# A minibinder against a polar face of methyltransferase G

This site on ribosomal RNA small subunit methyltransferase G from an Acholeplasmataceae bacterium posed a chemical problem: much of it was polar. Amides, charges and hydroxyls lay among its rings and hydrocarbon side chains, and a binder had to displace their water while offering something in return.

Target sequence: MNFKELVLKYTGYEINDYQINQFEIYYEFLIEYNQKVNLTRITEKEDVYIKHFLDSILPIKQVDFTKLNKIIDMGSGAGFPGIPLKILYPHLEVLLVDARKKKLIFLDQLIEKLNLSKTKTLHERLEKIQTKDYFDLATARALSSLEDIIKYAYPLIKKNGYILSYKSVKYEEELNEVSNKYKDKTKVVSIENTYLPEDSGTRNNILIKKI

Starting 70-residue binder: MKKLSEDERMVEEFMAELEREYRELKRQGVPDSEILFYLGNKLNDKVSEDPRFAPVYNEIFKRIEELVKQ

Structure prediction before any mutation:
């Protein structure tokens, strides 16, 4: 099953030839750059397409991204999930944040190679970001505990904005550990479970709304 | 087919622009694959400047594909 067929099966989204080409450029540049800078441990093509690209876009079943505009991707690393989401939804304004400068140098070059408008990087620690109530959505994959993700994202997103956390199998324990401070200020809207193809693991996407 | 909503008129006006550019590039002998990516990039720019196009992105891209493959 090719990537176009996988995306359609798992999300209902039909990617086009322009987007397919963007993912090909992404893969080739990622693998090339990874030889100099350790961006990812996952380098086999099928694994990158499943564990990074497909995994990043799973939440489009949960959230209508055509109704969102401004997104912050917290701890973006090699651009997951921010860049795959931008590829599918080119209208999005995306800020990719990472504390490690080498990651952002890669992302700046990738943004140019993919011809992505309104997509910027920020070299900063999440707790030092001064922006308030600006983003429609904050995303986080493999960043930290759910409580820390909420703590970092809450001041950045606008009222009625969302936090989207990519978690694995033990997300319920993390939900129970969220402090009472945030339980009155946020609402879990949905949790989507997905078994990735080729026995590539389990994803739980937790969508949280700021009250 | 004379009466279009405001949104439908917006889409048809942009499609007319893309069709004019297609015809000109085709007349210049530009290969279909290069025309496809050129028009796809114009769609991406349009969607970035006017988010009202976000819900119709896939519809418009399919029409670009049909235009280029005729």
């Amino acid at each position: 099953m090719n990537f176009k067929e996988l995306v359609l099966k798992y999300t209902g989204y039909e990617i086009n030839d322009y987007q397919i080409n963007q993912f090909e450029i992404y893969y080739e540049f990622l693998i090339e750059y990874n030889q100099k800078v350790n961006l990812t441990r996952i380098t086999e093509k099928e694994d990158v397409y499943i564990k990074h690209f497909l995994d990043s876009i799973l939440p489009i079943k949960q959230v209508d991204f055509t109704k969102l505009n401004k997104i912050i991707d917290m701890g973006s690393g090699a651009g997951f999930p921010g860049i795959p989401l931008k590829i599918l939804y080119p209208h999005l304004e995306v800020l990719l944040v990472d504390a490690r400068k080498k990651k952002l140098i890669f992302l700046d070059q990738l943004i140019e190679k993919l011809n992505l408008s309104k997509t910027k990087t920020l070299h900063e620690r999440l707790e030092k970001i001064q922006t308030k109530d600006y983003f429609d959505l904050a995303t986080a994959r493999a960043l930290s505990s759910l409580e820390d993700i909420i703590k970092y994202a809450y001041p950045l997103i606008k009222k009625n904005g969302y936090i989207l956390s990519y978690k694995s199998v033990k997300y319920e324990e993390e939900l129970n550990e969220v402090s009472n401070k945030y339980k009155d200020k946020t609402k879990v809207v949905s949790i989507e479970n997905t078994y990735l193809p080729e026995d590539s693991g389990t994803r739980n996407n937790i969508l949280i709304k700021k009250i | 087919m004379k009466k279009l909503s405001e949104d439908e008129r917006m889409v048809e006006e942009f499609m007319a622009e893309l069709e004019r550019e297609y015809r000109e590039l085709k007349r210049q002998g530009v290969p279909d694959s290069e025309i496809l990516f050129y028009l796809g990039n114009k769609l991406n720019d349009k969607v970035s400047e006017d988010p009202r196009f976000a819900p119709v992105y896939n519809e418009i891209f399919k029409r670009i594909e049909e235009l280029v493959k005729q």

Every structure and effect on binding here came from computation, not experiment. Binder residues are identified by position, while labels such as Y18 always mean target residues.

## Helices 2 and 3 across the site

Step 1 made three replacements: N to S at position 41, P to N at position 55 and F to D at position 61. The asparagine had hydrogen-bonded to Y18 and N115, the proline had grazed T66, and the phenylalanine had rested on N16 and Y18. The variant was predicted to be a far weaker binder than the start. It had no reliable pose; disturbing two partners of Y18 at once may have been responsible.

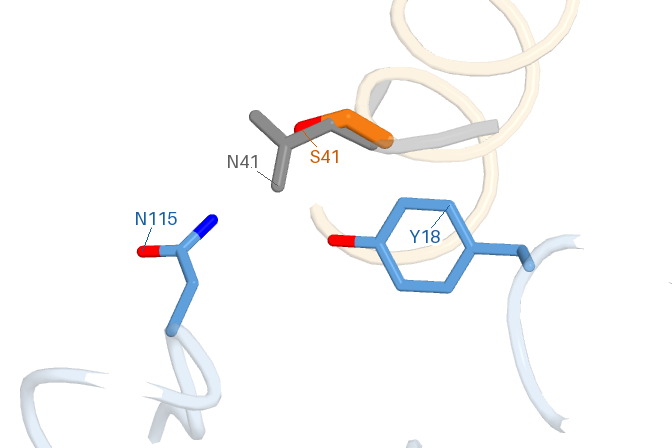
N to S at position 41 near Y18 and N115, overlaid on the starting pose, with the old side chain gray, the new one orange and target residues blue. The close-ups each come from a single predicted structure, whose polar contacts are dashed; the discussion ignores those that don't recur across predictions.

Step 2 changed N to Y at position 44, V to H at position 47 and N to I at position 58. The first two had contacted P90, the valine also H91, and the third had hydrogen-bonded to Y13. With these replacements, the modelled complex was far less stable. No dependable pose emerged. The rings may have crowded P90, and isoleucine could not hydrogen-bond to Y13.

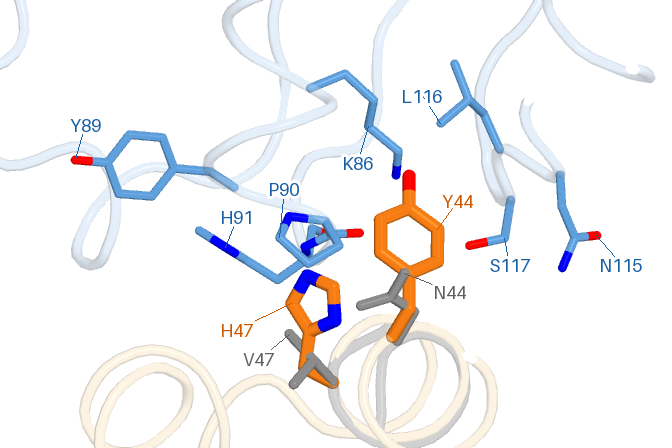
N to Y at position 44 and V to H at position 47, overlaid on the starting pose near P90, H91 and N115.

Step 3 changed V to F at position 47, against P90 and H91, and K to F at position 62, which had formed a salt bridge with E14. Predicted binding strength shrank sharply, and the pose was uncertain. Position 47 may have lacked room for a ring, though neither ring was tried alone.

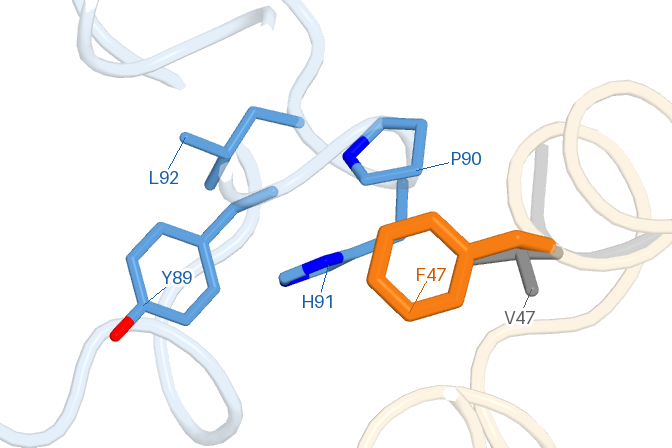
V to F at position 47, overlaid on the starting pose near P90 and H91.

Step 4 changed A to E at position 54, whose methyl had sat against T66 and H91. This variant was a far weaker predicted binder than the start, still the running best. It could not be placed reliably, perhaps because a long, charged side chain did not suit so close a contact.

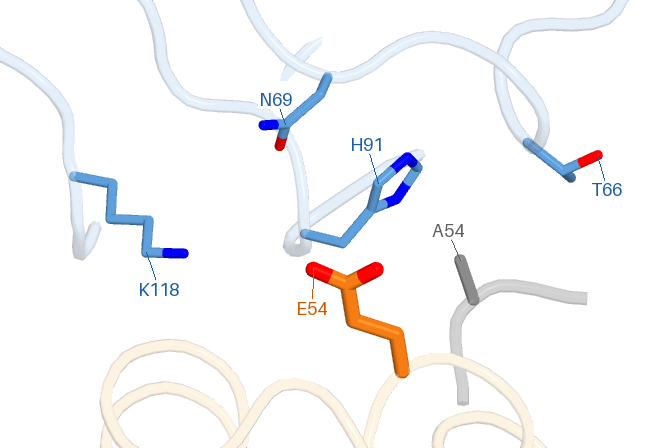
A to E at position 54, with T66, N69, H91 and K118.

Step 5 changed A to V at position 54, F to L at position 61 and K to E at position 62. The old residues had touched T66 and H91, N16 and Y18, and E14, respectively. The modelled complex became more stable, and the variant became the running best.

Valine kept both neighbors. Leucine kept N16 and Y18, reached Q19 and added a backbone hydrogen bond to N16, while glutamate only brushed N16, without the salt bridge. Elsewhere, position 36 gained D17 and Y18, position 37 lost N21, and hydrogen bonds from position 41 to N115 and position 57 to N16 disappeared. Closer seating around Y18 was a plausible explanation, but no single replacement could be credited.

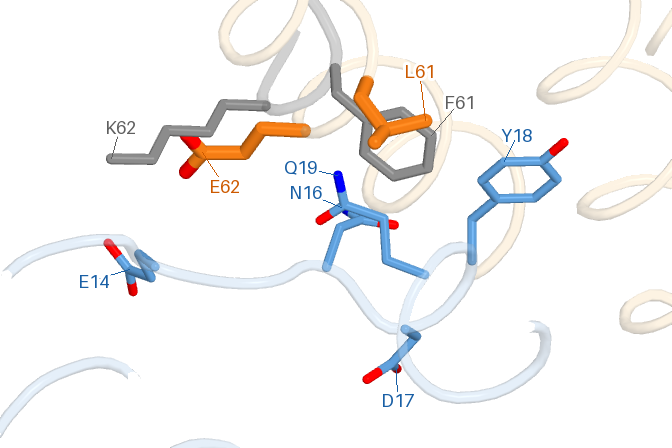
F to L at position 61 and K to E at position 62, with E14 and N16 through Q19.

Step 6 changed V to Y at position 54, again beside T66 and H91. Computed binding strength fell steeply, leaving no trustworthy pose. Together with glutamate, this suggested a space suited to small nonpolar side chains.

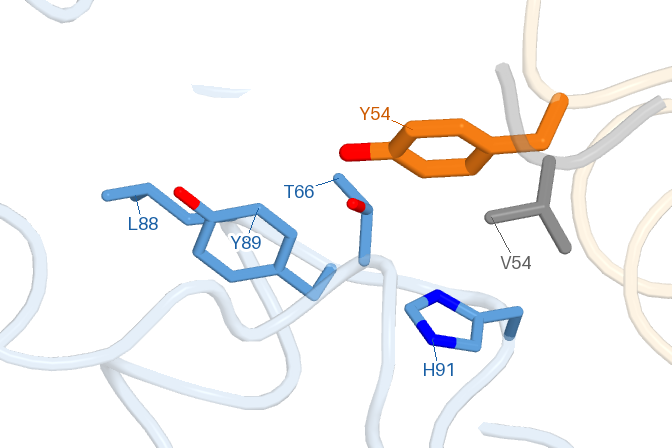
V to Y at position 54, with T66, Y89 and H91.

## Around Y18 and N115

Step 7 changed L to G at position 36 and N to A at position 44. The leucine had covered D17 and Y18; the asparagine had hydrogen-bonded to Y18 and touched P90. The variant was predicted to bind far more weakly than the running best. Its pose was unresolved. Glycine could have both exposed Y18 and loosened helix 2, though the two edits were not separated.

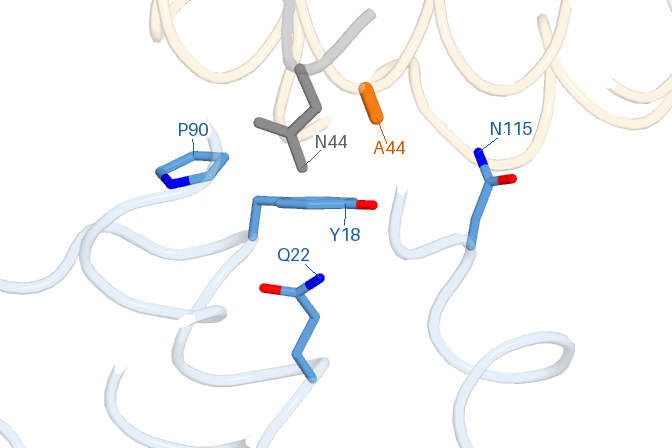
N to A at position 44, with Y18, Q22, P90 and N115.

Step 8 changed D to T at position 45, which had only skimmed N115. With threonine, the computed complex was far less stable and had no credible pose. So faint a contact did not explain this, although threonine's branching generally suits helices poorly.

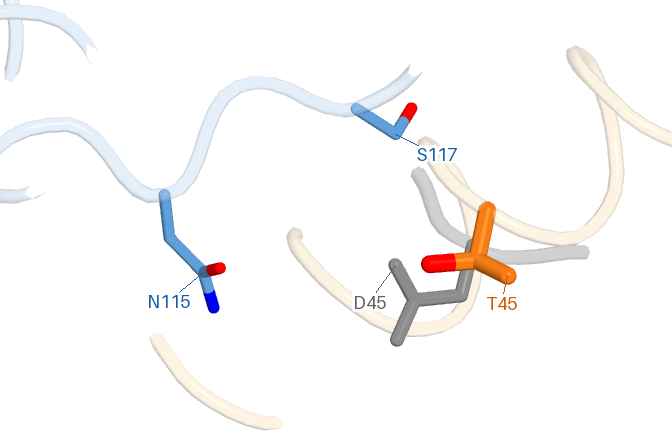
D to T at position 45, with N115 and S117.

Step 9 changed L to A at position 61, which had spanned N16, Y18 and Q19. Predicted binding strength declined. Alanine touched only N16, without the backbone hydrogen bond, and positions 36 and 44 lost Y18. Hydrogen bonds gained at positions 41 and 57 apparently could not make up for the lost packing.

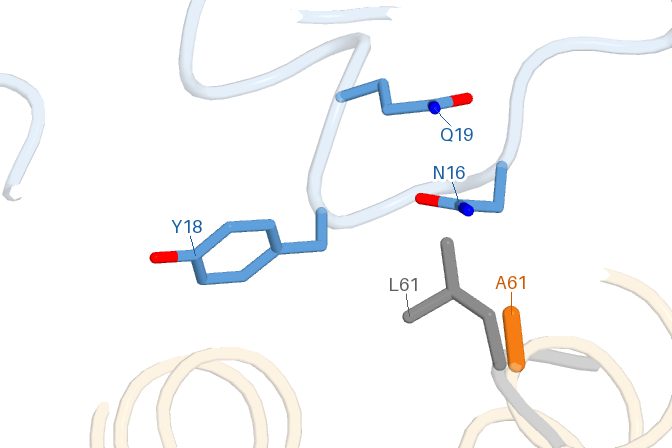
L to A at position 61, with N16, Y18 and Q19.

Step 10 combined L to A at position 36, N to G at position 41 and L to A at position 61. All three old residues had contacted Y18. The variant was a far weaker predicted binder than the running best. Positions 36 and 41 now only grazed Y18, position 61 held just N16, and positions 44 and 58 lost their hydrogen bonds to Y18 and Y13. The drop exceeded that in step 9, suggesting that position 36, position 41 or both also mattered.

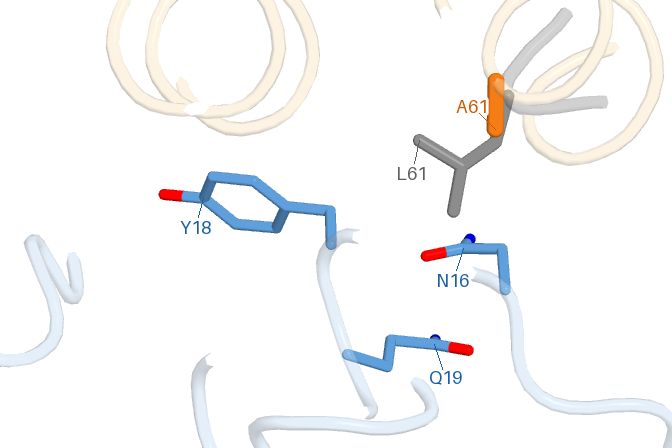
L to A at position 61, with N16, Y18 and Q19.

Step 11 changed L to Y at position 61, over N16, Y18 and Q19. The modelled complex was much less stable. Tyrosine touched N16 and Y18 and hydrogen-bonded to the Y18 backbone, but the Q19 contact and backbone bond to N16 were gone. Position 36 also lost D17 and Y18, so the larger ring may have propped the binder away.

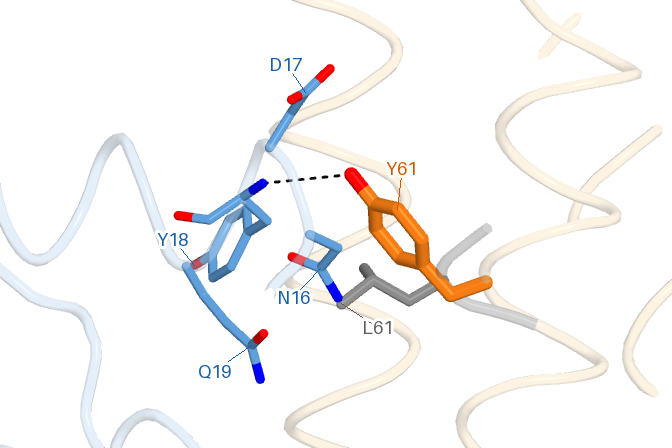
L to Y at position 61, with N16 through Q19.

Step 12 changed L to V at position 61, facing that same patch, and E to D at position 65, which had hydrogen-bonded to N16 and lain against the like-charged D17. Expected binding strength shrank greatly, with no reliable pose. Both side chains were shorter and less helix-friendly, and either could have been responsible.

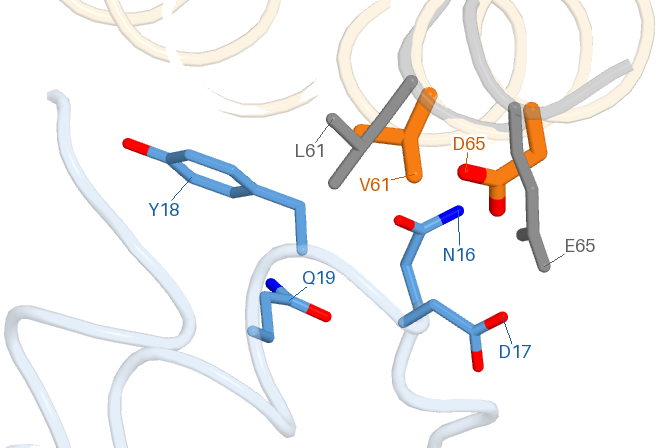
L to V at position 61 and E to D at position 65, overlaid on the earlier pose near N16 through Q19.

Step 13 changed N to K at position 41, which had hydrogen-bonded to Y18 and touched N115. The variant was predicted to be a far weaker binder than the running best. Lysine kept only N115, while position 44 lost Y18 and position 61 lost its backbone bond to N16. A compact amide seemed to fit here better than a long cation.

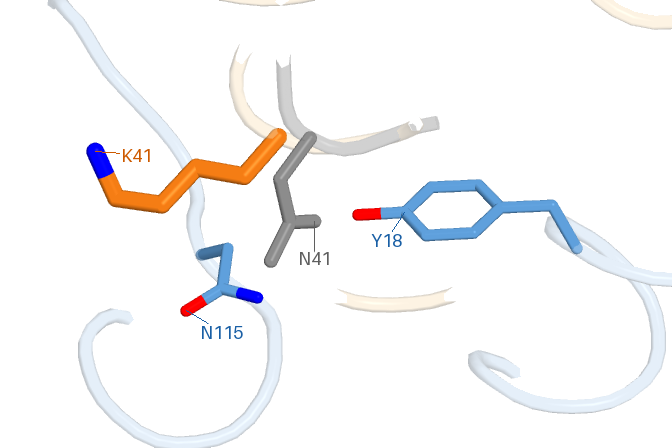
N to K at position 41, with Y18 and N115.

Step 14 changed F to M at position 37, whose ring had leaned on Y18. The computed complex was more stable, making this the running best. Methionine kept Y18 and recovered the N21 contact lost in step 5, probably because its flexible chain followed the surface better than a rigid ring.

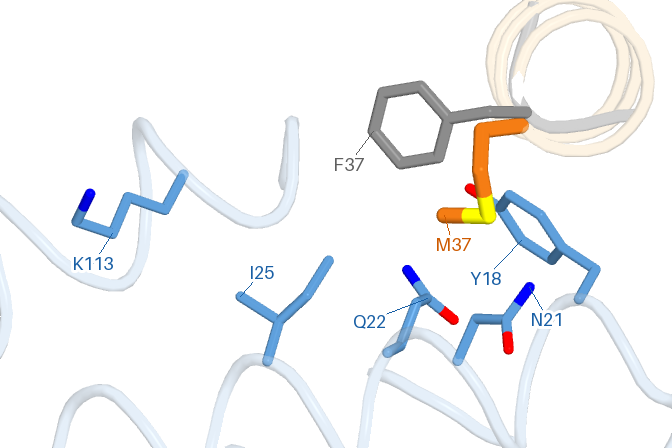
F to M at position 37, with Y18, N21, Q22 and I25.

## The D17 edge and the loops near P90

Step 15 changed E to L at position 65, which had hydrogen-bonded to N16 despite sitting near D17. Predicted binding strength dropped sharply, and no dependable pose remained. A polar partner for N16 apparently mattered more than relief from charge repulsion.

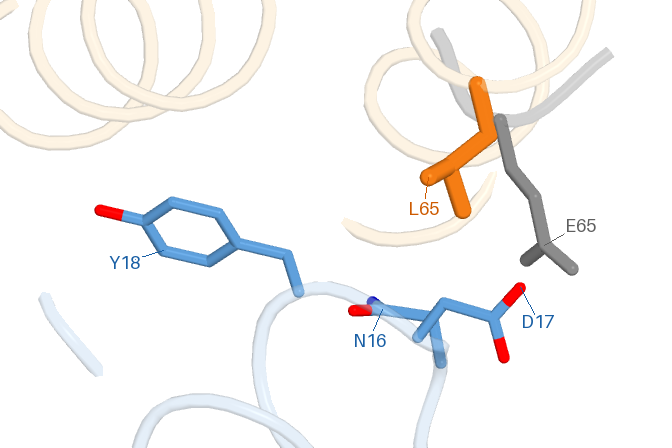
E to L at position 65, with N16, D17 and Y18.

Step 16 changed N to A at position 44 and E to K at position 62. The asparagine had touched P90 and hydrogen-bonded to Y18; the glutamate had brushed N16. The variant was a stronger predicted binder and became the running best.

Alanine kept only P90, and lysine merely brushed N16, so contacts did not explain the gain. Alanine's preference for helices, or a positive charge near an acidic stretch of the target, might have helped. In hindsight, glycine at position 36 looked the likelier cause in step 7.

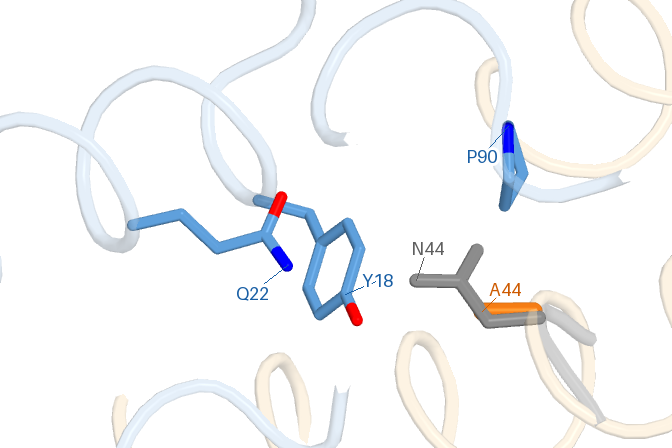
N to A at position 44, with Y18, Q22 and P90.

Step 17 changed S to A at position 48 and P to K at position 51. Serine had hydrogen-bonded to S117 and, through its backbone, to K118; proline had no steady contact. The modelled complex was about as stable as before, and the running best stood. Alanine kept the K118 bond and lysine grazed the target's N69, suggesting that the serine hydroxyl was dispensable, at least in this pairing.

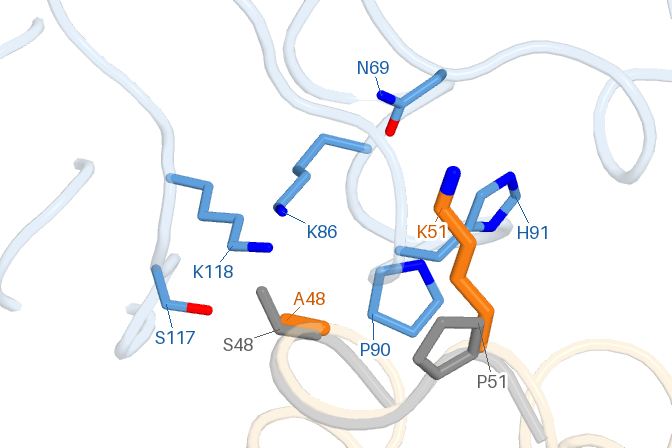
S to A at position 48 and P to K at position 51, with N69, H91, S117 and K118.

Step 18 changed G to S at position 40, barely in reach of Y18, and K to R at position 69, which had formed a salt bridge with D17. Computed binding strength shrank greatly. Arginine kept the bridge and serine pressed on Y18, but position 36 lost D17 and Y18, and position 44 lost P90. Serine may have wedged helix 2 outward, though it was not tested alone.

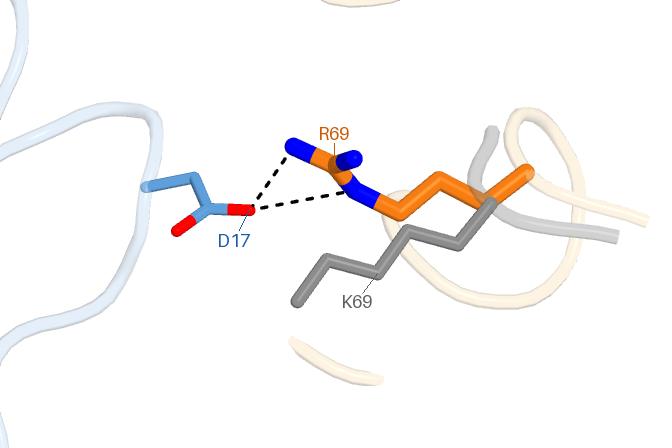
K to R at position 69, with D17.

## What the target asked of a binder

The best design came from step 16 and ranked far above the start, with a confidently predicted interface. It carried F to M at position 37, N to A at position 44, A to V at position 54 and F to L at position 61; position 62 had returned to lysine.

Final sequence: MKKLSEDERMVEEFMAELEREYRELKRQGVPDSEILMYLGNKLADKVSEDPRFVPVYNEILKRIEELVKQ

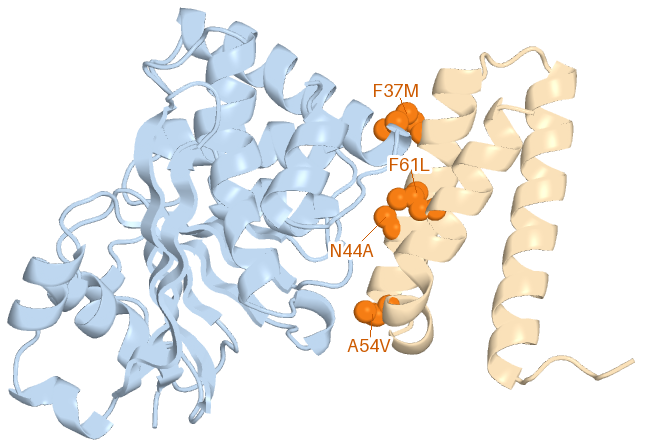
The whole final complex, with the target pale blue, the binder pale orange and side chains that differ from the start as orange spheres.

The predictions favored surrounding Y18 with nonaromatic hydrophobic side chains, leucine at positions 36 and 61 and methionine at 37, plus a hydrogen-bonding asparagine at 41. Along P90, H91 and T66, they favored small nonpolar residues: alanine at 44 and valine at 47 and 54. Polar contacts completed the modelled interface, with aspartate at 45 meeting N115, the backbone at 48 meeting K118, asparagine at 58 meeting Y13, glutamate at 65 meeting N16 and lysine at 69 meeting D17.

Single replacements argued against a large or charged residue at 54, alanine or tyrosine at 61, lysine at 41, threonine at 45 and leucine at 65. Combined replacements suggested, less firmly, avoiding rings at 44 and 47, shortening at 36 and added bulk at 40.